The target is an acyl-CoA thioesterase from an Acidobacteriota bacterium; the sequence shown may be one domain of it.

Target sequence: MRFSVQEYVRWEDIDAAGIINYQAYLRFFGLAEVELFRHCGLTYRTLFDDLGIWLPRVHVECDFYHPVTLDELLVVDAFFGKIGRSSIHLNFEVHRKDKPDVVVATGKYVLVTVKKGQLRPIAVPSMLREKLLPYVEEERGTGYRRSSQR

Starting binder, a minibinder of 91 residues: GLEDEDFHGRVVINFYVSRDRRVVFPREATATLTVGDRTFTFTLRLELSTPEENLFDGEGYEDFRRDFRRFSDNFDREARDLFRRVLANRN

The two are predicted to dock like this:
Amino acid sequence: MRFSVQEYVRWEDIDAAGIINYQAYLRFFGLAEVELFRHCGLTYRTLFDDLGIWLPRVHVECDFYHPVTLDELLVVDAFFGKIGRSSIHLNFEVHRKDKPDVVVATGKYVLVTVKKGQLRPIAVPSMLREKLLPYVEEERGTGYRRSSQR
Amino acid sequence: GLEDEDFHGRVVINFYVSRDRRVVFPREATATLTVGDRTFTFTLRLELSTPEENLFDGEGYEDFRRDFRRFSDNFDREARDLFRRVLANRN
């Protein structure tokens, strides 16, 4: 299933051409990431104190296909792709609230689970993997469909 | 006009994780813009003034901070200029 946040395009998100700059999308993705993890019960205290880990971003990408302008309301959908041995792939899709069938931008983060204070990669803890699982989207064409109850 | 051509902007940033300094910093960033069959792209790489093994002394660390700030500012400026020029010329 997908987690969503909504954000208006602000004056500071607009460049001189009156169109959103790419840095605004990175701000929106960052917000969606933090709120999704919080929604899963994963605060900094949970990560630091209970799991003893940090989650640095090692890869960031943003693709945008349609310009958006000031005061438009955007919906940012966030969901996981691959959860590897020590990596977590987090995907974002952006659409306008009033035109949900048109994807205006997409994003992807790759996060690495590292031991707190050492930045040494470690396996994604099973508790962490389980908390993220409801927001993983399965690949198309596998012939298997995950039962999505929440 | 742009309604007759596909439009696609892309930004990719890859980071390096330094265990010894316990820092995460950008190593390479690429901005790409495609309009129809034309593609414009640039890549900036972080150029360290000091070898990575020397980043732990006081002078090496200050040089690293300067290099990192310059890299970030240059990439932001160049990417915004690229996208602004193409999007503004639609008018």

Every structure and every outcome described here is a structure prediction model's view of the interface, not something measured in a laboratory.

## Candidate 1: Phe40Tyr

The first candidate carried a single substitution, Phe40Tyr, on the binder's third strand. It was compared with the reference, which at this point was the starting design. There, Phe40 made no lasting contact with the target. Tyrosine keeps the aromatic ring and adds a polar hydroxyl.

Computed binding stayed level, and the reference was unchanged. Tyr40 made no lasting contact either. Elsewhere, the binder's Asp76 came to rest against the target's Tyr22 and Gln23, with no visible benefit. The likely reason for the flat result is simply that position 40 does not face the target.

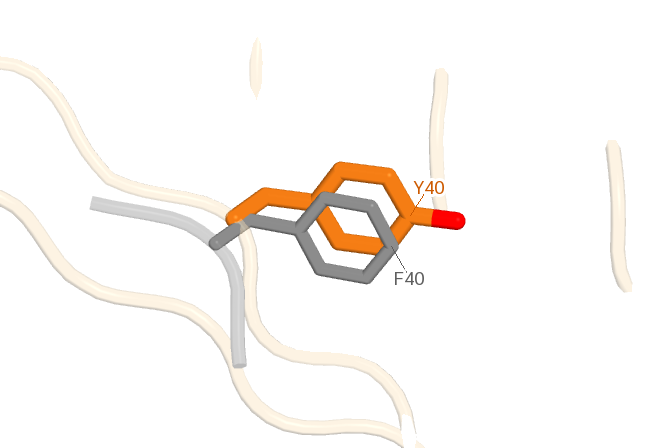
Close-up of Phe40Tyr, with the old side chain in gray and the new one in orange; no target residue, which would be blue, is close enough to be drawn. Throughout, dashed lines are the polar contacts of just the one model drawn; the text goes by what most predictions agree on, which may be fewer bonds.

## Candidate 2: Ile13Lys + Asn14Asp

These neighbors sit on the binder's first strand, which runs beside a target strand containing Val58 to Phe64. In the reference, the backbone of Ile13 hydrogen-bonded to the backbone of the target's Val60, and Asn14 hydrogen-bonded to the target's His59. The substitutions placed a positive charge at 13 and a negative one at 14.

There was no real change in computed binding, so neither substitution was carried forward. Lys13 kept the backbone bond to Val60, and Asp14 kept the bond to His59. A backbone bond need not depend on the side chain, which probably explains why position 13 accepted so different a residue.

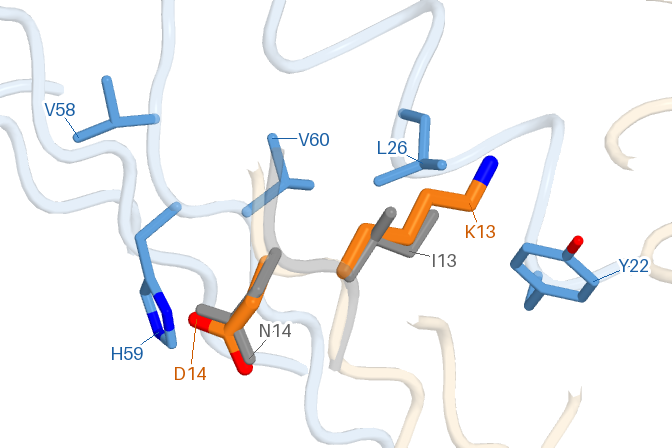
Close-up of Ile13Lys + Asn14Asp with the target's Tyr22, Leu26, Val58, His59 and Val60.

## Candidate 3: Val11Ala + Arg22Ile + Phe83Tyr

Three separate regions changed here. On the first strand, Val11 lay against the target's Tyr22, while its backbone bonded to that of Cys62. In a loop, Arg22 grazed Gly117, Gln118 and Leu119. On the binder's helix, Phe83 pressed against Tyr22 and Phe64.

Computed binding went down sharply, and the reference stayed in place. The model no longer placed any of the three residues with confidence, so their new contacts cannot be described. Alanine is smaller than valine and tyrosine more polar than phenylalanine, so weaker apolar contact around Tyr22 may have contributed. With three substitutions together, none can be blamed alone.

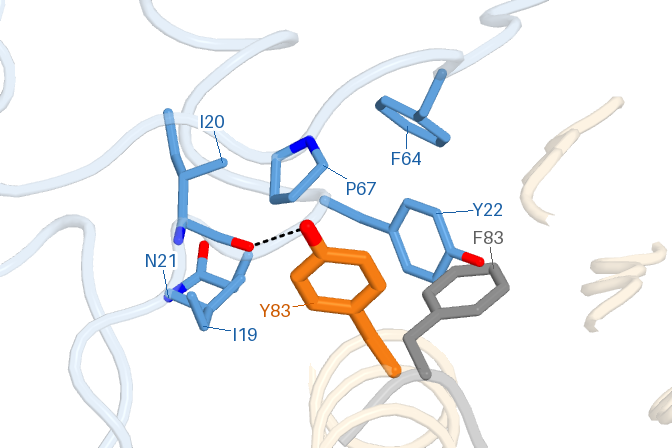
Close-up of Phe83Tyr with the target's Ile19, Ile20, Asn21, Tyr22, Phe64 and Pro67.

## Candidate 4: Gly9Glu + Leu87Ala + Arg90Val

Gly9, on the first strand, shared a backbone hydrogen bond with the target's Phe64. Leu87, near the end of the helix, lay against Ile19, and Arg90, in the tail beyond it, just reached Pro67. The candidate put a negative charge at 9, removed bulk at 87 and exchanged a charge for a small apolar group at 90.

Again computed binding fell a long way, and the reference was kept. None of the three new residues had a placement the model trusted. A charge beside the apolar Phe64 and a smaller side chain facing Ile19 are both plausible causes, but this candidate cannot separate them.

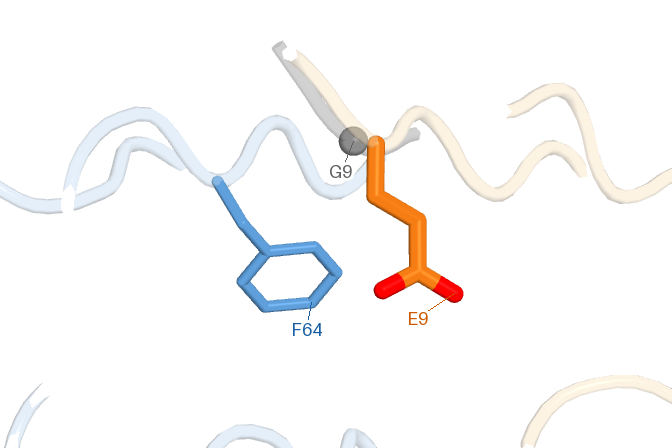
Close-up of Gly9Glu with the target's Phe64.

## Candidate 5: Gly9Arg + Arg19Glu

Position 9 changed again, this time to a long, positively charged residue. The second substitution reversed the charge at Arg19, a loop residue that skimmed the target's Gln118, Leu119, Arg120 and Pro121. Gly9 still had its backbone bond to Phe64 in the reference.

Computed binding went down, though less dramatically than in the previous candidate, and neither substitution was kept. The model was unsure where both new residues lay. A charged side chain next to Phe64 may again have been unfavorable, but the change at 19 clouds the reading.

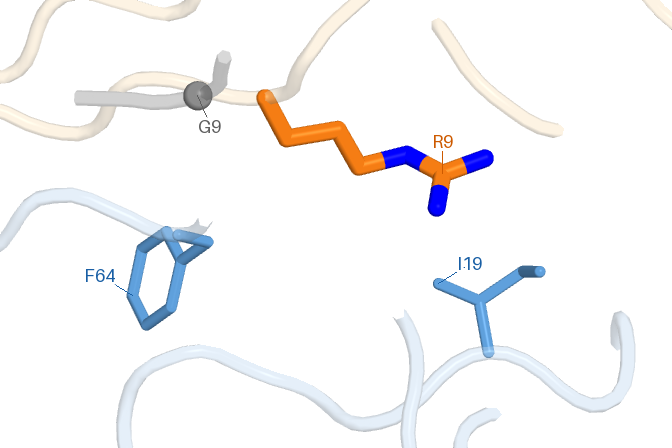
Close-up of Gly9Arg with the target's Ile19 and Phe64.

## Candidate 6: Arg19Ala

Here Arg19 was changed alone. The substitution removed both the length and the charge of a side chain that had only light contact with Gln118, Leu119, Arg120 and Pro121 of the target.

Computed binding held steady, and the reference remained the starting design. Ala19 had no lasting contact with the target, while Asp76 of the binder settled against Gln23. Such slight contacts probably contributed little, so losing them cost nothing noticeable.

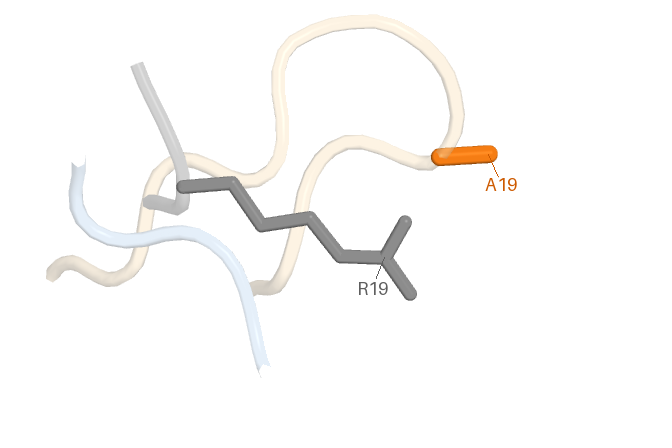
Close-up of Arg19Ala, with the old binder laid onto the new pose; no target residue is close enough to be drawn.

## Candidate 7: Arg80Tyr + Arg90Tyr

Both substitutions replaced arginine with a neutral aromatic residue. Arg80, on the helix, lay against the target's Gln23; Arg90, in the tail, only skimmed Pro67.

The prediction put this candidate on a par with the reference, which did not change. Tyr80 moved to the target's Asp15 and Ala16, and Tyr90 made no lasting contact. One contact at position 80 had been exchanged for others, which may be why the balance hardly shifted.

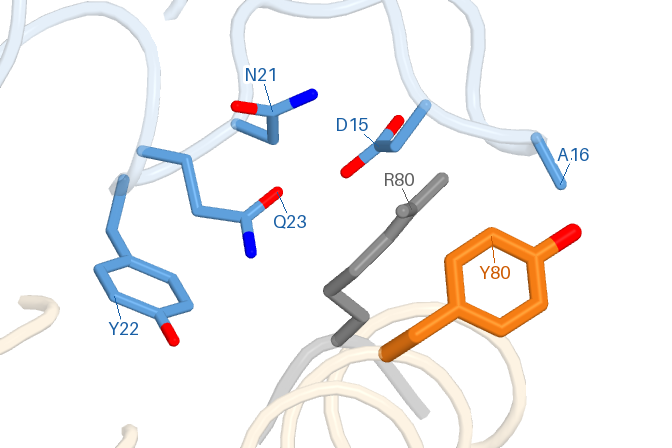
Close-up of Arg80Tyr with the target's Asp15, Ala16, Asn21, Tyr22 and Gln23.

## Candidate 8: Gly9Phe + Arg80Met + Ala88Ile

Position 9 now received a large aromatic side chain, Arg80 an uncharged flexible one, and Ala88, on the helix, a bulkier apolar one. In the reference, Gly9 made its backbone bond to Phe64, Arg80 rested on Gln23, and Ala88 had a marginal contact with the target's Ala17.

Computed binding was essentially unmoved, and none of the three was adopted. Phe9 preserved the backbone bond and also lay against Phe64, but the binder's Phe83 lost its own contact with that residue. Met80 touched Asp15 and Asn21, Ile88 held no lasting contact, and Asp76 gained Tyr22 and Gln23. Two aromatic rings are chemically compatible, which may explain why phenylalanine was tolerated at 9 in a way the charged residues were not.

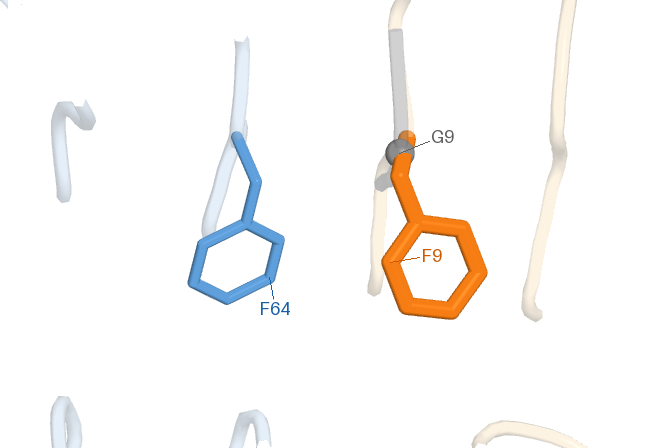
Close-up of Gly9Phe with the target's Phe64.

## Candidate 9: Val11Ala + Arg90Tyr

Val11Ala returned, paired with a substitution already seen in candidate 7. Val11 contacted Tyr22 through its side chain and Cys62 through its backbone; Arg90 had only its faint contact with Pro67.

Computed binding went down, and the reference stood. Neither new residue was placed with confidence. Because Arg90Tyr had been part of a candidate that held level, suspicion falls on Val11Ala, although it was never tested alone. The smaller side chain probably left less apolar surface against Tyr22.

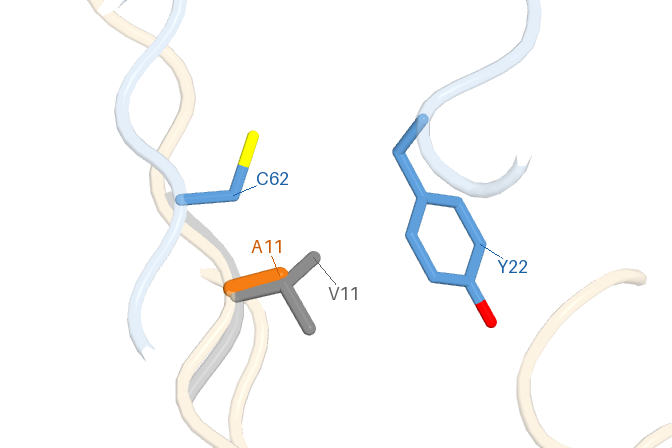
Close-up of Val11Ala with the target's Tyr22 and Cys62.

## Candidate 10: Arg19Glu

This candidate isolated the charge reversal from candidate 5. As before, the Arg19 being replaced made only glancing contact with Gln118, Leu119, Arg120 and Pro121.

Computed binding neither rose nor fell appreciably, leaving the starting design as the reference. Glu19 lay against the target's Arg120, a pairing of opposite charges that nevertheless brought no visible gain. The result also sheds light on candidate 5: since Arg19Glu was harmless by itself, Gly9Arg was the more likely source of that decline.

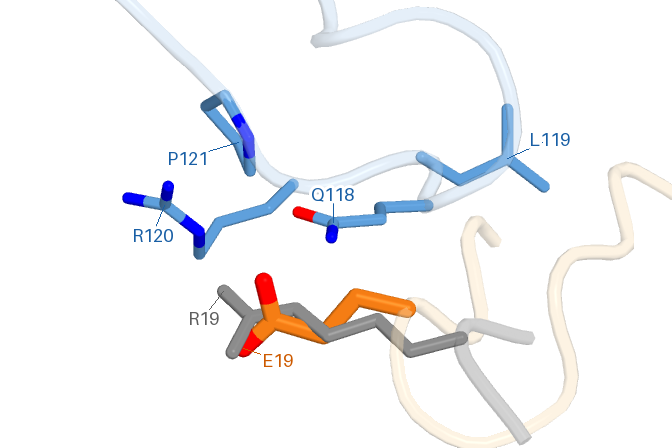
Close-up of Arg19Glu with the target's Gln118, Leu119, Arg120 and Pro121.

## Candidate 11: Val17Leu + Ala31Leu

Both substitutions enlarged an apolar side chain. Val17, at the far end of the first strand, lightly touched the target's Val58 and Leu119. Ala31, on the second strand, had no lasting target contact.

Computed binding went up, and both substitutions were carried forward into a new reference. Leu17 now lay firmly against Leu119, Leu31 came just within reach of Phe64, and Asp76 rested on Gln23. Greater apolar contact is a reasonable explanation, particularly at 17, but the two substitutions were not tested separately.

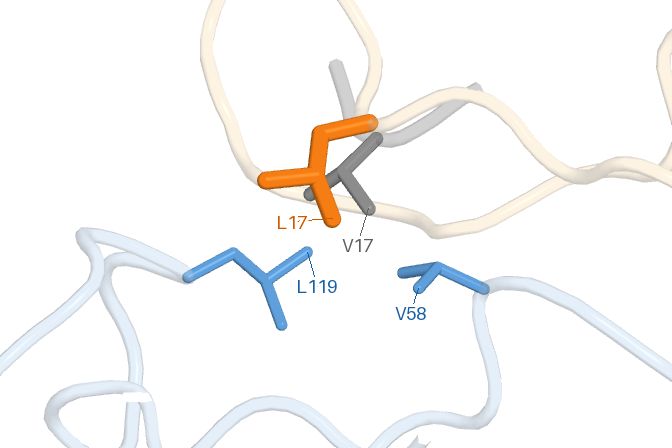
Close-up of Val17Leu with the target's Val58 and Leu119.

## Candidate 12: Leu46Phe

Working from the reference with Leu17 and Leu31, this candidate changed Leu46, a loop residue without lasting contact with the target, to the larger, aromatic phenylalanine.

Computed binding went up again, and Phe46 joined the reference. The new residue did not itself touch the target steadily. Instead, the side chain of the binder's Arg22 hydrogen-bonded to the backbone of Gly117 and lay against Gly117 and Gln118. Those contacts accompanied the gain, but they do not show how a change at 46 produced it. An indirect effect through the binder is possible, no more than that.

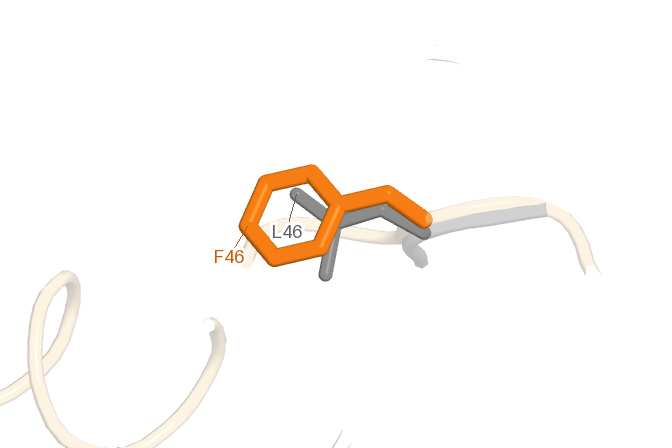
Close-up of Leu46Phe; no target residue is close enough to be drawn.

## Candidate 13: Ser72Phe + Asp76His + Ala79Ser

All three substitutions fell on the helix. In the current reference, Ser72 had no lasting target contact, Asp76 hydrogen-bonded to the target's Tyr22 and Gln23 and rested on the latter, and Ala79 lay against Tyr22.

Computed binding went up once more, and all three were carried forward. Phe72 brushed Tyr22. His76 kept a hydrogen bond to Gln23 and lay against Asn21 and Gln23, while Ser79 maintained contact with Tyr22. Nearby, the binder's Arg80 came to rest against Asp15, its opposite in charge. Additional aromatic surface near Tyr22 may have helped, but the three effects cannot be separated.

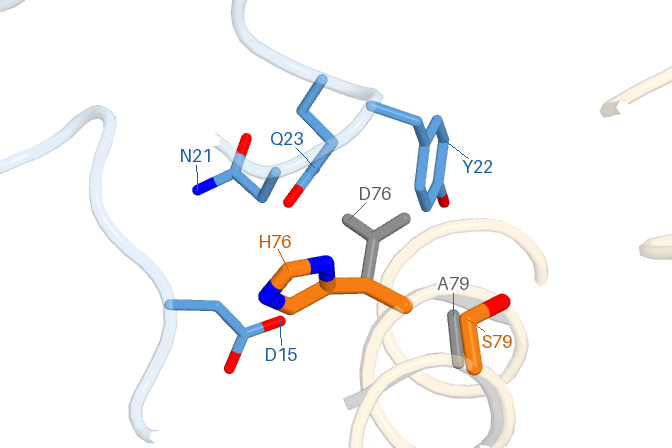
Close-up of Asp76His + Ala79Ser with the target's Asp15, Asn21, Tyr22 and Gln23.

## Candidate 14: Arg22Lys + Val23Ala + Arg80Glu

The updated reference had Arg22 hydrogen-bonded to the backbone of Gly117, Val23 lightly touching Leu119, and Arg80 against Asp15. This candidate kept the positive charge at 22, trimmed 23 and reversed the charge at 80.

Computed binding remained about where it was, so the reference was retained. Lys22 lost the bond to Gly117 and only skimmed Leu119; Ala23 kept its slight contact there; Glu80 stayed marginally near Asp15 despite their like charges. These contacts probably mattered little to the prediction, although opposing effects could have canceled out.

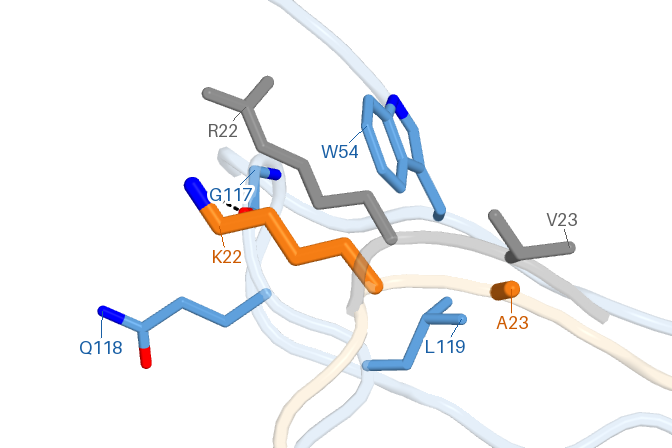
Close-up of Arg22Lys + Val23Ala with the target's Trp54, Gly117, Gln118 and Leu119.

## Candidate 15: Glu47Arg + Arg80Gln

Glu47, in a loop, had no lasting target contact, and its charge was reversed. Arg80, lying against Asp15, was replaced by a neutral polar residue.

Computed binding was again level, and neither substitution was adopted. Arg47 found no lasting contact, and Gln80 lost the one with Asp15. The attraction between Arg80 and Asp15 was therefore probably worth little in the prediction.

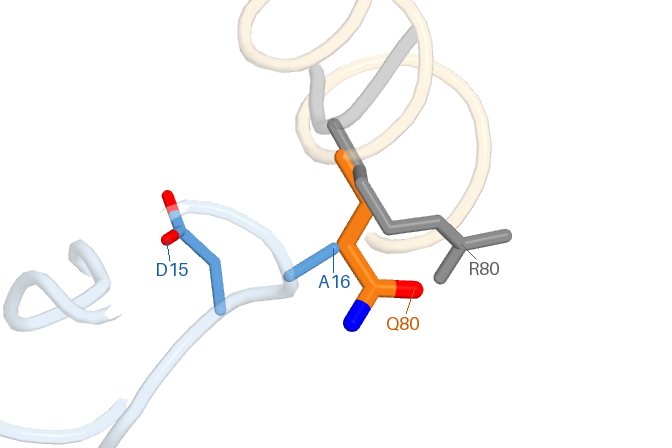
Close-up of Arg80Gln with the target's Asp15 and Ala16.

## The final design

The best design overall was candidate 13, which carried Val17Leu, Ala31Leu, Leu46Phe, Ser72Phe, Asp76His and Ala79Ser. Its computed binding was far above that of the starting design.

Final binder sequence: GLEDEDFHGRVVINFYLSRDRRVVFPREATLTLTVGDRTFTFTLRFELSTPEENLFDGEGYEDFRRDFRRFFDNFHRESRDLFRRVLANRN

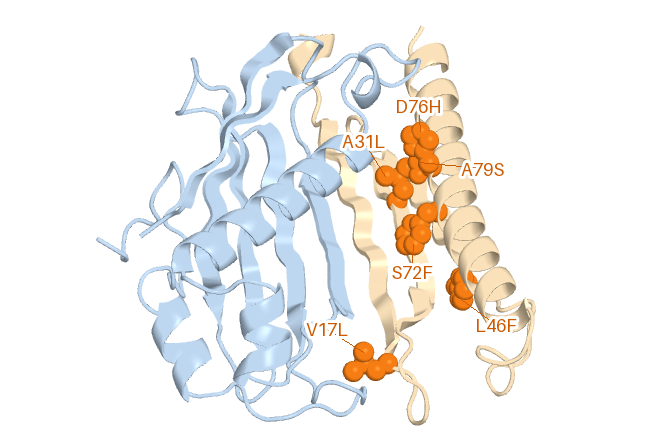
The whole final complex, with the target in pale blue, the binder in pale orange and the side chains that differ from the start shown as orange spheres.

## What this target wants from a binder

The predictions favor a binder strand laid along the target's Val58 to Phe64 strand. In the final model, backbone bonds link the binder's Gly9, Val11, Ile13 and Phe15 to Phe64, Cys62, Val60 and Val58. Position 11 appears to need valine's apolar bulk against Tyr22, since both candidates with alanine there declined, though always alongside other changes. Position 9 accepted glycine or phenylalanine; glutamate and arginine appeared only in candidates that fell, so a charge beside Phe64 is best avoided. Position 13 tolerated lysine while keeping its backbone bond. His8 and Arg10 face the acidic Asp63, and Arg10 also pairs with Glu61. That chemistry is sensible, but neither position was tested.

At the strand's far end, a leucine at 17 suits the apolar patch of Pro56, Val58 and Leu119, though its gain arrived together with Ala31Leu. Phenylalanine at 46 was favored on its own, for reasons the contacts leave open.

The helix should offer apolar and aromatic side chains to Ala17, Ile19, Tyr22 and Phe64, as Phe75, Phe83 and Leu87 do in the final model. Polarity at 83 and lost bulk at 87 are risks suggested by mixed candidates, not established. Phenylalanine at 72, histidine at 76 and serine at 79 were favored as a set.

Other positions look permissive. Arg19 could become alanine or glutamate, and position 80 held level with every residue tried, whatever its charge. The predictions therefore favor spending changes on the apolar contacts rather than on lone charged pairs at the rim.